User: The target is a PTS EIIA type-4 domain-containing protein, possibly one domain of a longer chain, and the starting binder is a nanobody of 118 residues.
Target sequence: MKRILIIASHEKMADGMKDTLNFISGGIQETIALSAYVDNRPVEEAVDEVMDGFEGEDEVVVLTDLMVGSVNQKFFKYRTRPHTHIVSGMNLPLAFQIAMEPQGKYITEERMKEIIETAKEELKYVNEVSNDEDEEDE
Starting binder sequence: QVQLVESGGGLVQPGGSLRLSCVASGFTISGTVINWFRQAPGKEREFVAGVNFRINLIYYADSVKGRFTVSRDDAKNTVYLQMNSLKPEDTGVYYCKRAGYNPDRNLWGQGTQVTVSS

Computed backbone of the complex, before any changes:
């Protein structure tokens, strides 16, 4: 079994996030970008086609742009699929941490929640950050 | 002839240290991404640590953060992986990989065995 990261968005955000993730990491995680509304294809068809391409034991992590949006809505039915995580409101640190997670081991719900909390901490109001907190080059 | 050659593996007791080397030939490591992976028997390769030389970013898997350190020697065209506080679960074959612009141009080393006896 393998992990596939799906980055899905309205417009080209997903392509940009995938490209940035691969640029930074050197492509350590197999990633599919689904950029909806860039053509006339119905969003639900694009989502279903991507999701149909996985084996039942594959781990699928879906990152979407907006919780209350048509892209996330079309993925919502897949939240009950085995080995599937859906996270809305993505940022690059979230995608990067998922890419670094060990292959061949399913991410547990508890681990996914830890990853999400860490990714939320990257939303910082930099004007309030002290100089003592800017050491890390990661 | 473009290649990566790993060395420095061996047998070590838990709590011990090893330093792995990844020597590049046929290209310079500056401006590239070099990632370390490991593979335990019967398991898939897993990411360990990496460096993007273009933006000077070093990053680690959580399982090794604080114990492993990546460094480089540009004059020797070499990336190092310093592994401290080694645990039996660190056992495996360690590979360095250069990311290609095209996935078909990814370059892997042959690997070096690390064994941490329990």
């Amino acid at each position: 079994m393998k992990r596939i990261l799906i980055i899905a968005s309205h417009e080209k955000m997903a392509d940009g996030m995938k490209d940035t993730l691969n640029f930074i990491s050197g492509g350590i995680q197999e990633t599919i970008a689904l950029s909806a509304y860039v053509d006339n294809r119905p969003v639900e068809e694009a989502v279903d086609e991507v999701m149909d391409g996985f084996e039942g034991e594959d781990e699928v992590v879906v990152l979407t742009d907006l919780m209350v949006g048509s892209v996330n809505q079309k993925f919502f039915k897949y939240r009950t699929r085995p080995h599937t995580h859906i996270v809305s409101g993505m940022n690059l640190p979230l995608a990067f941490q998922i890419a670094m997670e060990p292959q061949g081991k399913y991410i547990t719900e508890e681990r996914m929640k830890e990853i999400i909390e860490t990714a939320k901490e990257e939303l910082k109001y930099v004007n309030e950050v002290s100089n003592d907190e800017d050491e890390e080059d990661e | 002839q473009v290649q990566l050659v790993e060395s420095g593996g061996g047998l070590v007791q838990p709590g011990g240290s090893l330093r792995l080397s990844c020597v590049a030939s046929g290209f310079t490591i500056s401006g590239t991404v070099i990632n370390w992976f490991r593979q335990a028997p019967g398991k898939e390769r897993e990411f360990v640590a990496g460096v993007n030389f273009r933006i000077n970013l070093i990053y680690y898997a959580d399982s090794v953060k604080g114990r492993f350190t990546v460094s480089r020697d540009d004059a020797k065209n070499t990336v190092y992986l310093q592994m401290n506080s080694l645990k039996p679960e660190d056992t495996g074959v360690y590979y360095c990989k250069r990311a290609g612009y095209n996935p078909d141009r990814n370059l892997w080393g042959q690997g070096t065995q690390v064994t941490v006896s329990s």
Which part of the target does the binder face?

Reply: It faces a patch built from helix residues N22, F23, I24, S25, F96, Q97, M100 and R111 and loop residues M1, G26, G27, I28, E101, P102, Q103 and G104. F23, I28, F96 and M100 offer greasy surface, while G26 and G27 have no side chains to grip. Every structure and every outcome discussed here is computed, not measured, so whether any of these designs really binds is unknown. Numbers simply count along each chain, not by an antibody scheme.

User: What does the starting binder do there?

Reply: In the model, CDR1 places V33 against the target's G26, and the N35 side chain hydrogen-bonds to the backbone of S25. In CDR2, N52 bonds to the backbone of F23 and I24, R54 and I55 rest on F23, and Y59 bonds to the S25 backbone while covering F96 and M100. CDR3 sets A99 against G26. From the framework, F37 and F47 meet I28, F47 also reaches M100, and D62 pairs with R111 despite having the like-charged E101 nearby.

User: If you have time, could you check for me whether the double mutant N35W, A99I gives the target a stronger partner than the best design so far, which is still the start?

Reply: No, a much weaker one is predicted, so the start stays. N35 loses its bond to the S25 backbone and A99 its contact with G26, as the model finds no placement it trusts for the mutant. Both new side chains are much larger, which probably crowds this spot, but the pair can't tell us which mutation does the harm.

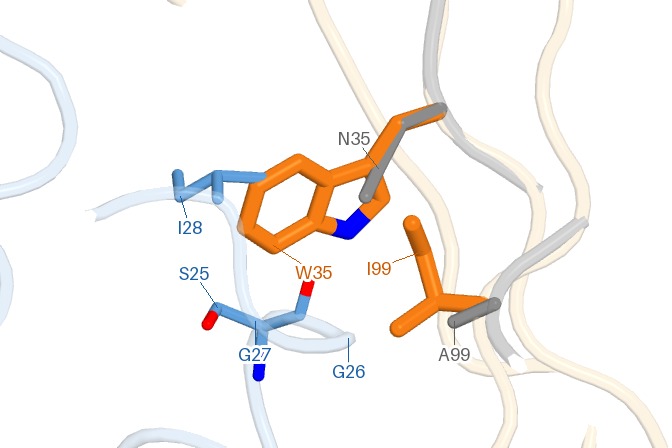
N35W and A99I laid onto the earlier design's pose, near target residues S25, G26, G27 and I28, with old side chains gray, new ones orange and the target's residues blue. Each close-up shows one of several predicted models, with close polar atoms joined by dashes; the discussion ignores those that don't recur across predictions.

User: State whether I55V, in CDR2, is favourable or unfavourable for binding.

Reply: Unfavourable, by a wide predicted margin, and the start is kept. I55 lies against the target's F23, and with valine the modelled complex is no longer dependable. Valine is just as greasy but one carbon smaller, so it may fill the space beside F23 less well.

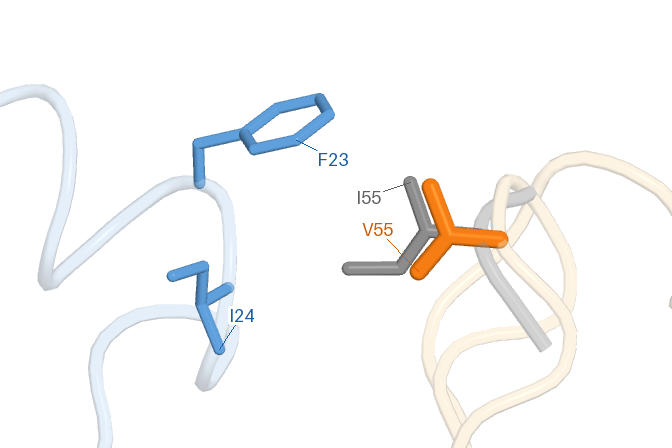
I55V laid onto the earlier design's pose, near target residues F23 and I24.

User: Would R54K and L57I together, both in CDR2, hurt how this binder sticks to the target?

Reply: Yes, the pair is predicted to hurt badly, and it is dropped. R54 rests on the target's F23, and L57 only grazes I24 and F96; neither replacement holds a reliable position. Lysine keeps arginine's positive charge and isoleucine keeps leucine's greasiness, so charge and polarity don't explain the loss. Nor can the blame be divided between the two.

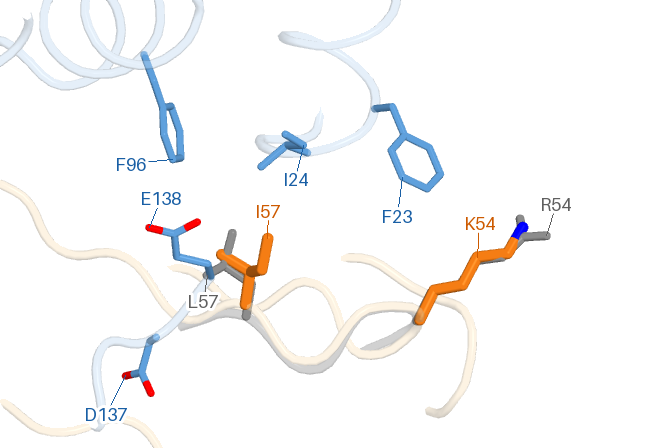
R54K and L57I, with target residues F23, I24, F96, D137 and E138.

User: Does N52G, also in CDR2, undermine what the best design so far already does well against the target?

Reply: Yes, it is predicted to undermine it severely, so N52 remains. The asparagine side chain hydrogen-bonds to the backbone of the target's F23 and I24. Glycine has no side chain to make those bonds, which is the likely reason the model loses confidence in the complex.

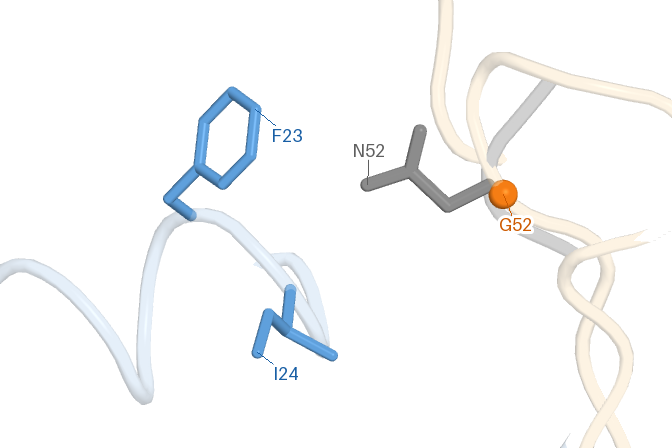
N52G laid onto the earlier design's pose, near target residues F23 and I24.

User: Could you check whether A99G, in CDR3, makes a stronger partner than the best design so far?

Reply: Yes, a stronger partner is predicted, and G99 is carried forward. The contact with the target's G26 thins to a light touch, while the binder's Y101 now rests on N22. Removing a methyl group may let CDR3 settle differently, though the contacts alone don't prove that this is the cause.

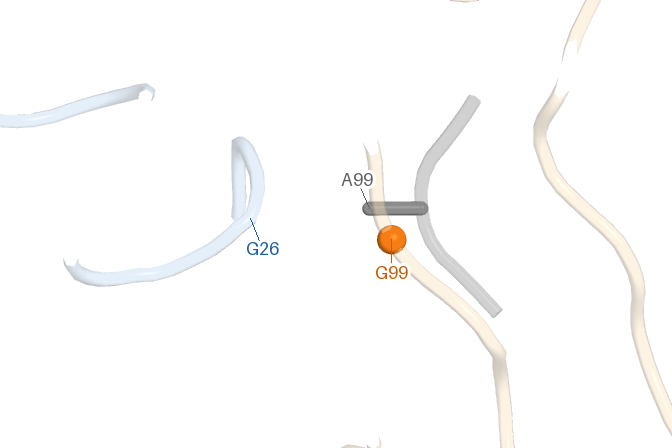
A99G beside target residue G26.

User: Next door in CDR3, is G100S favourable or unfavourable?

Reply: Unfavourable, and strongly so in the prediction; G100 stays for now. It touches the target's G26 only lightly, and the serine version has no trustworthy pose. Serine is larger and polar, but so slight a contact doesn't really explain so large a drop.

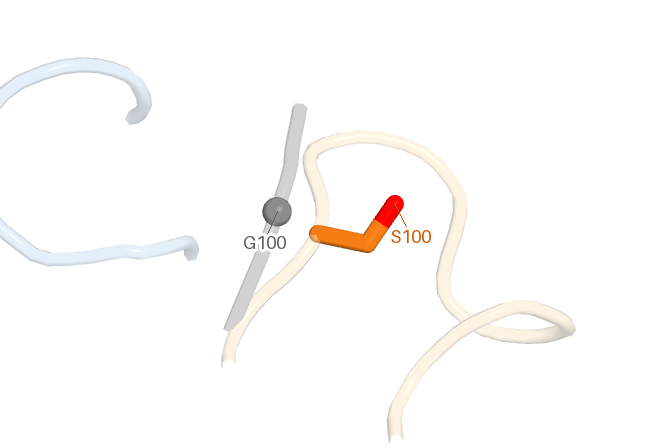
G100S laid onto the earlier design's pose, with no target residue close enough to be drawn.

User: Would G99R hurt how the binder sticks to the target?

Reply: Yes, it's predicted to hurt a great deal, and G99 is retained. Glycine just brushes the target's G26, and arginine finds no settled place there. This mutation stands alone, so the loss is its own: a long, charged side chain is probably too bulky for a position this close to the target.

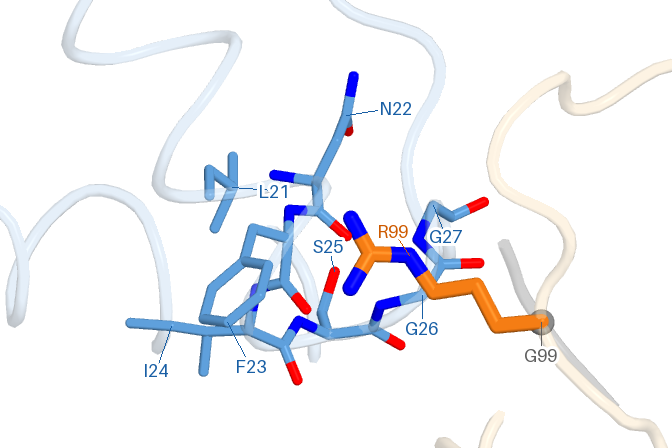
G99R laid onto the earlier design's pose, near target residues L21, N22, F23, I24, S25, G26 and G27.

User: Does V33L, in CDR1, undermine what the best design so far does well?

Reply: Yes, it is expected to undermine it heavily, so V33 is kept. Valine sits against the target's G26, and the leucine mutant has no dependable pose. Both residues are greasy, so the extra carbon is the likelier problem, suggesting little spare room.

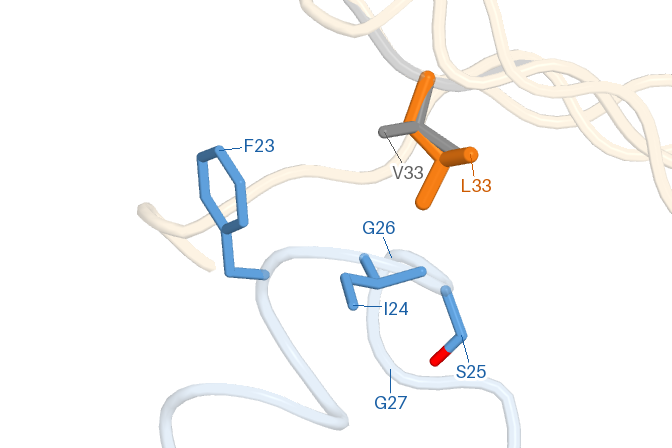
V33L laid onto the earlier design's pose, near target residues F23, I24, S25, G26 and G27.

User: Back in CDR1, does N35H give the target a stronger partner?

Reply: No, a far weaker one is predicted, and N35 stays. The asparagine side chain bonds to the backbone of the target's S25; with histidine, no confident contact remains. Histidine can also hydrogen-bond, but its ring is larger, so size may be what fails here.

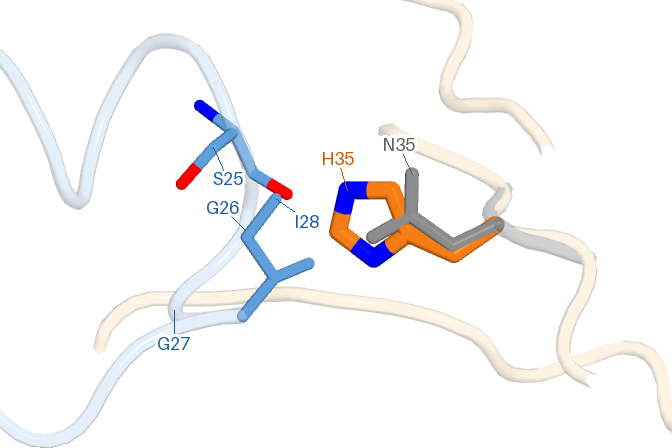
N35H laid onto the earlier design's pose, near target residues S25, G26, G27 and I28.

User: Are I55L and G99S, made together in CDR2 and CDR3, favourable or unfavourable?

Reply: Unfavourable, with a large predicted loss, so neither is adopted. I55 gives up its hold on the target's F23 and G99 its light touch on G26, with no reliable pose to replace them. Leucine is the same size as isoleucine but differently branched, and serine is bulkier than glycine. Either could be at fault, and this mutant doesn't separate them.

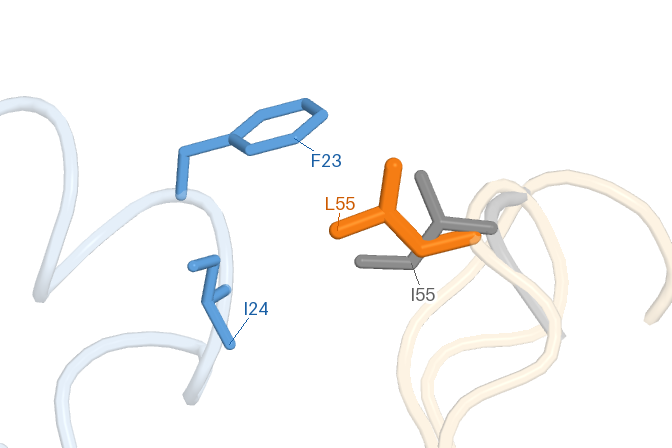
I55L laid onto the earlier design's pose, near target residues F23 and I24.

User: Would Y101S, in CDR3, hurt how this binder sticks? Y101 currently hydrogen-bonds to the target's D19 and lies against D19 and N22.

Reply: No, it should help, and by a large predicted margin; S101 is carried forward. That is surprising from the contacts, because the bond to D19 goes and serine only skims the target's N22 and F23. Perhaps the bulky tyrosine was holding CDR3 in a poorer position, but the lost contacts don't explain the gain.

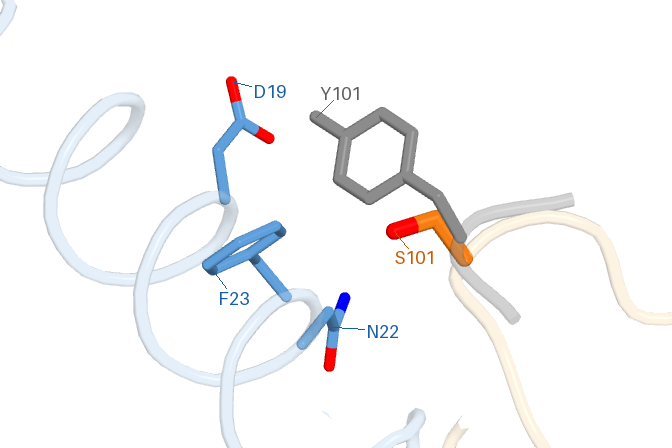
Y101S near target residues D19, N22 and F23.

User: Does R54F undermine what the best design so far does well?

Reply: Yes, severely, according to the prediction, and R54 is kept. Phenylalanine still lies against the target's F23, just as arginine does, so the listed contact survives while the predicted binding doesn't. Greasy contact with F23 is evidently not enough at this position, and the contacts don't show what else arginine supplies.

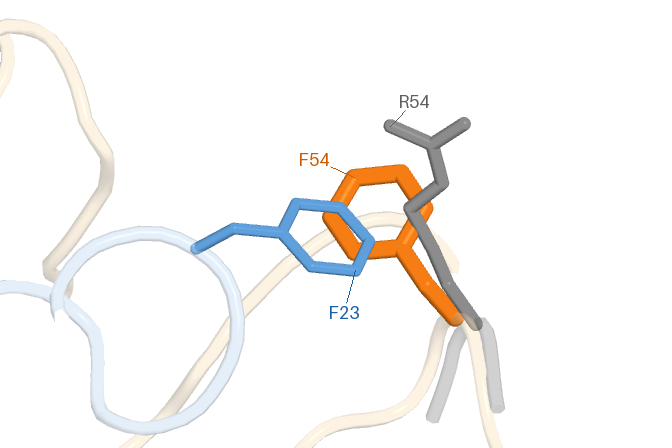
R54F beside target residue F23.

User: Could you check whether G100S and N106M together, both in CDR3, make a stronger partner than the best design so far, which now carries S101?

Reply: Yes, a stronger one is predicted, and both mutations are carried forward. Residue 100 keeps its backbone-to-backbone hydrogen bond with the target's G26. N106 had no steady contact, whereas M106 now lies on G27, so the long, greasy methionine plausibly contributes. G100S alone did badly when Y101 was still present, so its effect may depend on its surroundings, and this pair doesn't settle its share.

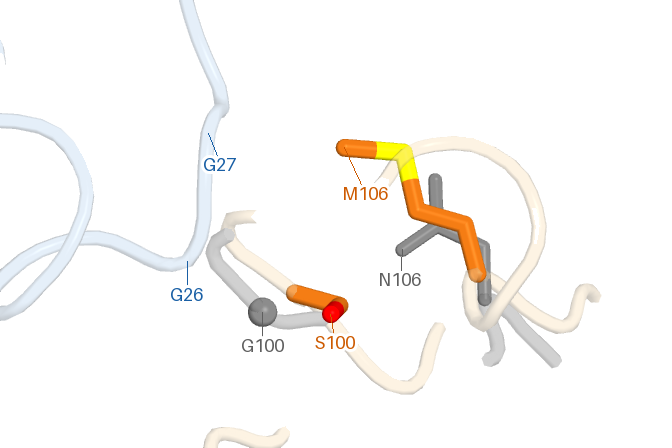
G100S and N106M near target residues G26 and G27.

User: Is Y59L, in CDR2, favourable or unfavourable?

Reply: Unfavourable, with a large predicted drop, so Y59 stays. Tyrosine bonds to the backbone of the target's S25 and covers F96 and M100. Leucine keeps only F96. It is greasy but has no hydroxyl, so it can't replace the side-chain hydrogen bond, which probably accounts for part of the loss.

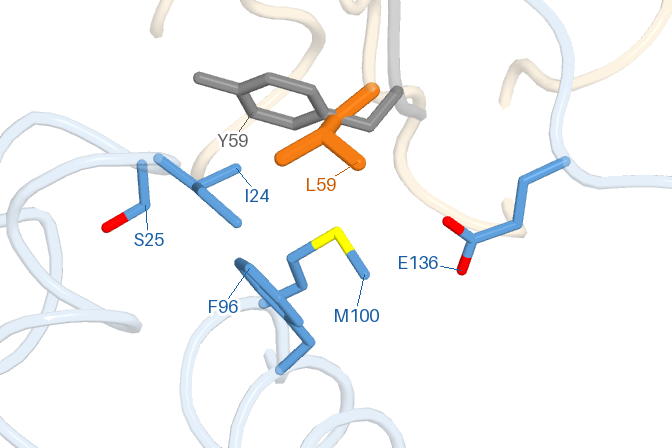
Y59L near target residues I24, S25, F96, M100 and E136.

User: Would N56D, in CDR2, hurt how the binder sticks?

Reply: No, likely no real effect, so the best design so far stands unchanged. Neither N56 nor D56 has a steady contact with the target. The mutation adds a negative charge, but apparently too far from the interface to matter much.

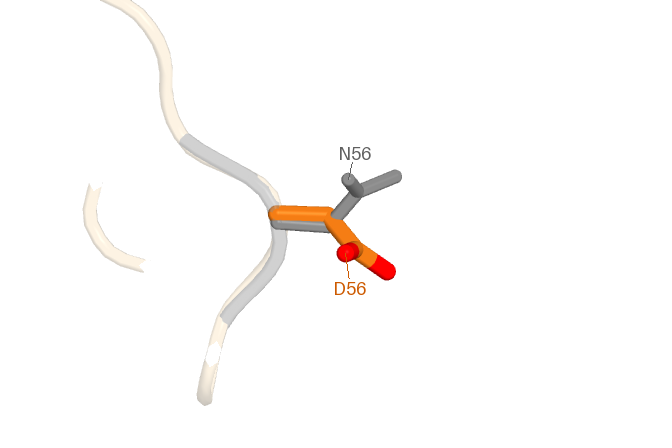
N56D, with no target residue close enough to be drawn.

User: Do L57G and S100L together, in CDR2 and CDR3, undermine what the best design so far does well?

Reply: Yes, they are predicted to undermine it badly, and both are dropped. L57's light touch on the target's I24 and F96 goes, as does the backbone bond between S100 and G26. Glycine removes greasy surface and leucine adds bulk near G26; either may matter, and the pair can't say which.

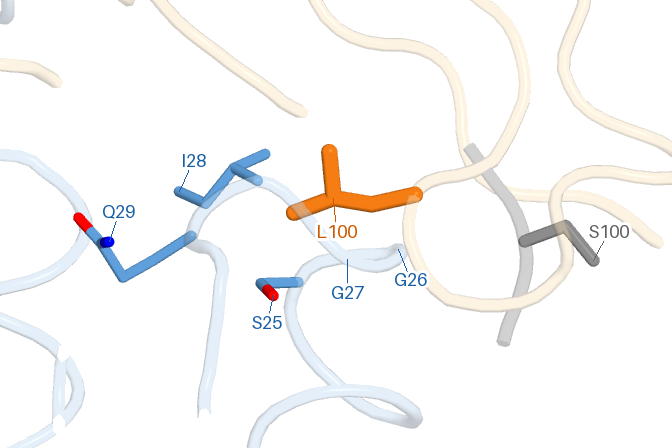
S100L laid onto the earlier design's pose, near target residues S25, G26, G27, I28 and Q29.

User: Does the double mutant Y59G, G99L give the target a stronger partner?

Reply: No, a much weaker one is predicted, and the best design so far holds. Y59 loses its bond to the S25 backbone and its cover over the target's F96 and M100, while G99 loses its brush with G26. Glycine can't replace what tyrosine's side chain does, and leucine is far larger than glycine. Both changes look costly, but their shares remain unknown.

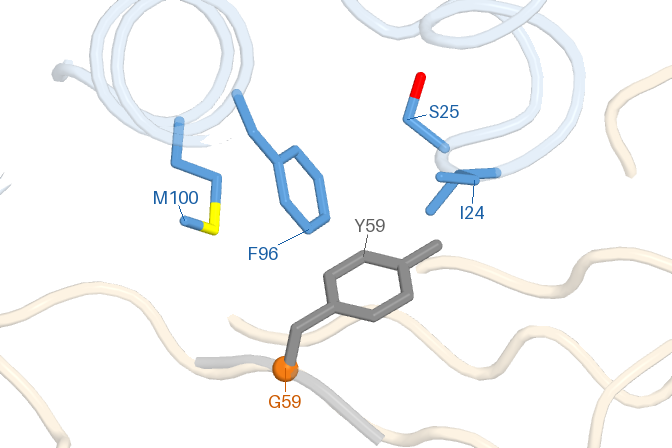
Y59G laid onto the earlier design's pose, near target residues I24, S25, F96 and M100.

User: And D104E, in CDR3: favourable or unfavourable?

Reply: Neither; it looks neutral in the prediction, so D104 is left in place. Neither acid makes steady contact with the target, and glutamate keeps the same negative charge with a slightly longer side chain.

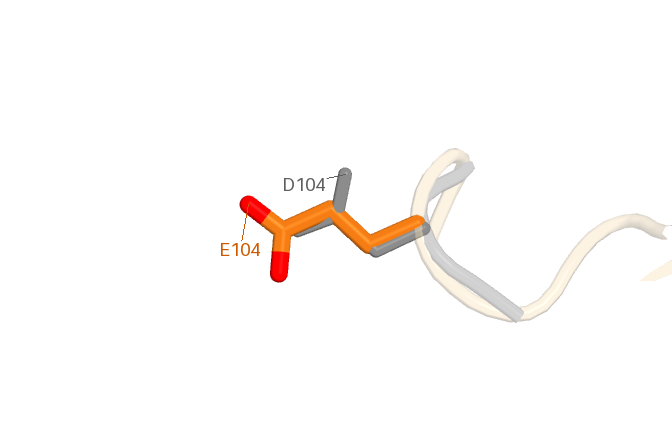
D104E, with no target residue close enough to be drawn.

User: Which design is the best overall?

Reply: The one carrying A99G, G100S, Y101S and N106M, predicted to bind far more strongly than the start.
Final binder sequence: QVQLVESGGGLVQPGGSLRLSCVASGFTISGTVINWFRQAPGKEREFVAGVNFRINLIYYADSVKGRFTVSRDDAKNTVYLQMNSLKPEDTGVYYCKRGSSNPDRMLWGQGTQVTVSS

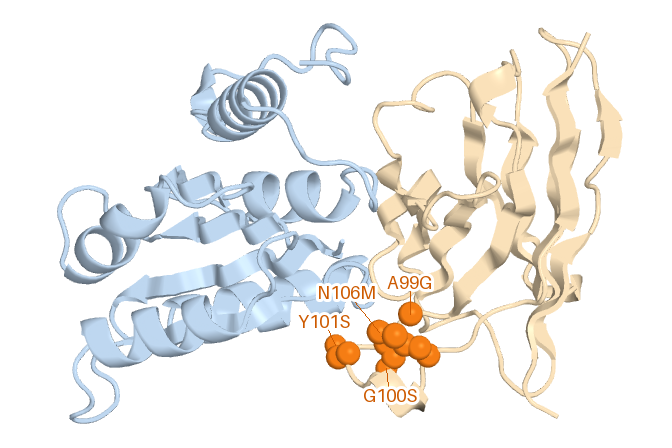
The whole final complex, with the target pale blue, the binder pale orange, and the side chains that differ from the start as orange spheres.

User: So what does this target want from a binder?

Reply: The predictions favor keeping the CDR1 and CDR2 core. N35 and N52 suit the exposed backbone of the target's S25, F23 and I24, where a compact side chain that can hydrogen-bond is needed. Y59 should stay both aromatic and able to hydrogen-bond, serving S25, F96 and M100. V33 and I55 want their exact greasy shapes, since even close relatives do poorly, though I55L was tested only alongside G99S. R54 should stay arginine, for reasons the contacts leave open.

In CDR3, small is safest near the target's G26. At position 99, glycine is predicted to beat alanine, and arginine fails on its own; isoleucine, serine and leucine also appear in losing mutants, but only with other mutations. At 101, serine is preferred to tyrosine despite making less contact. Serine at 100 works alongside S101 and M106, and a long, greasy residue at 106 can reach G27.

Avoid bulk at 99 and don't count contacts as if each were a gain. Positions 56 and 104 look tolerant of the single changes tried. The framework contacts, including F37 and F47 on I28 and D62 with R111, are untested here, so keeping them is a cautious choice rather than a lesson.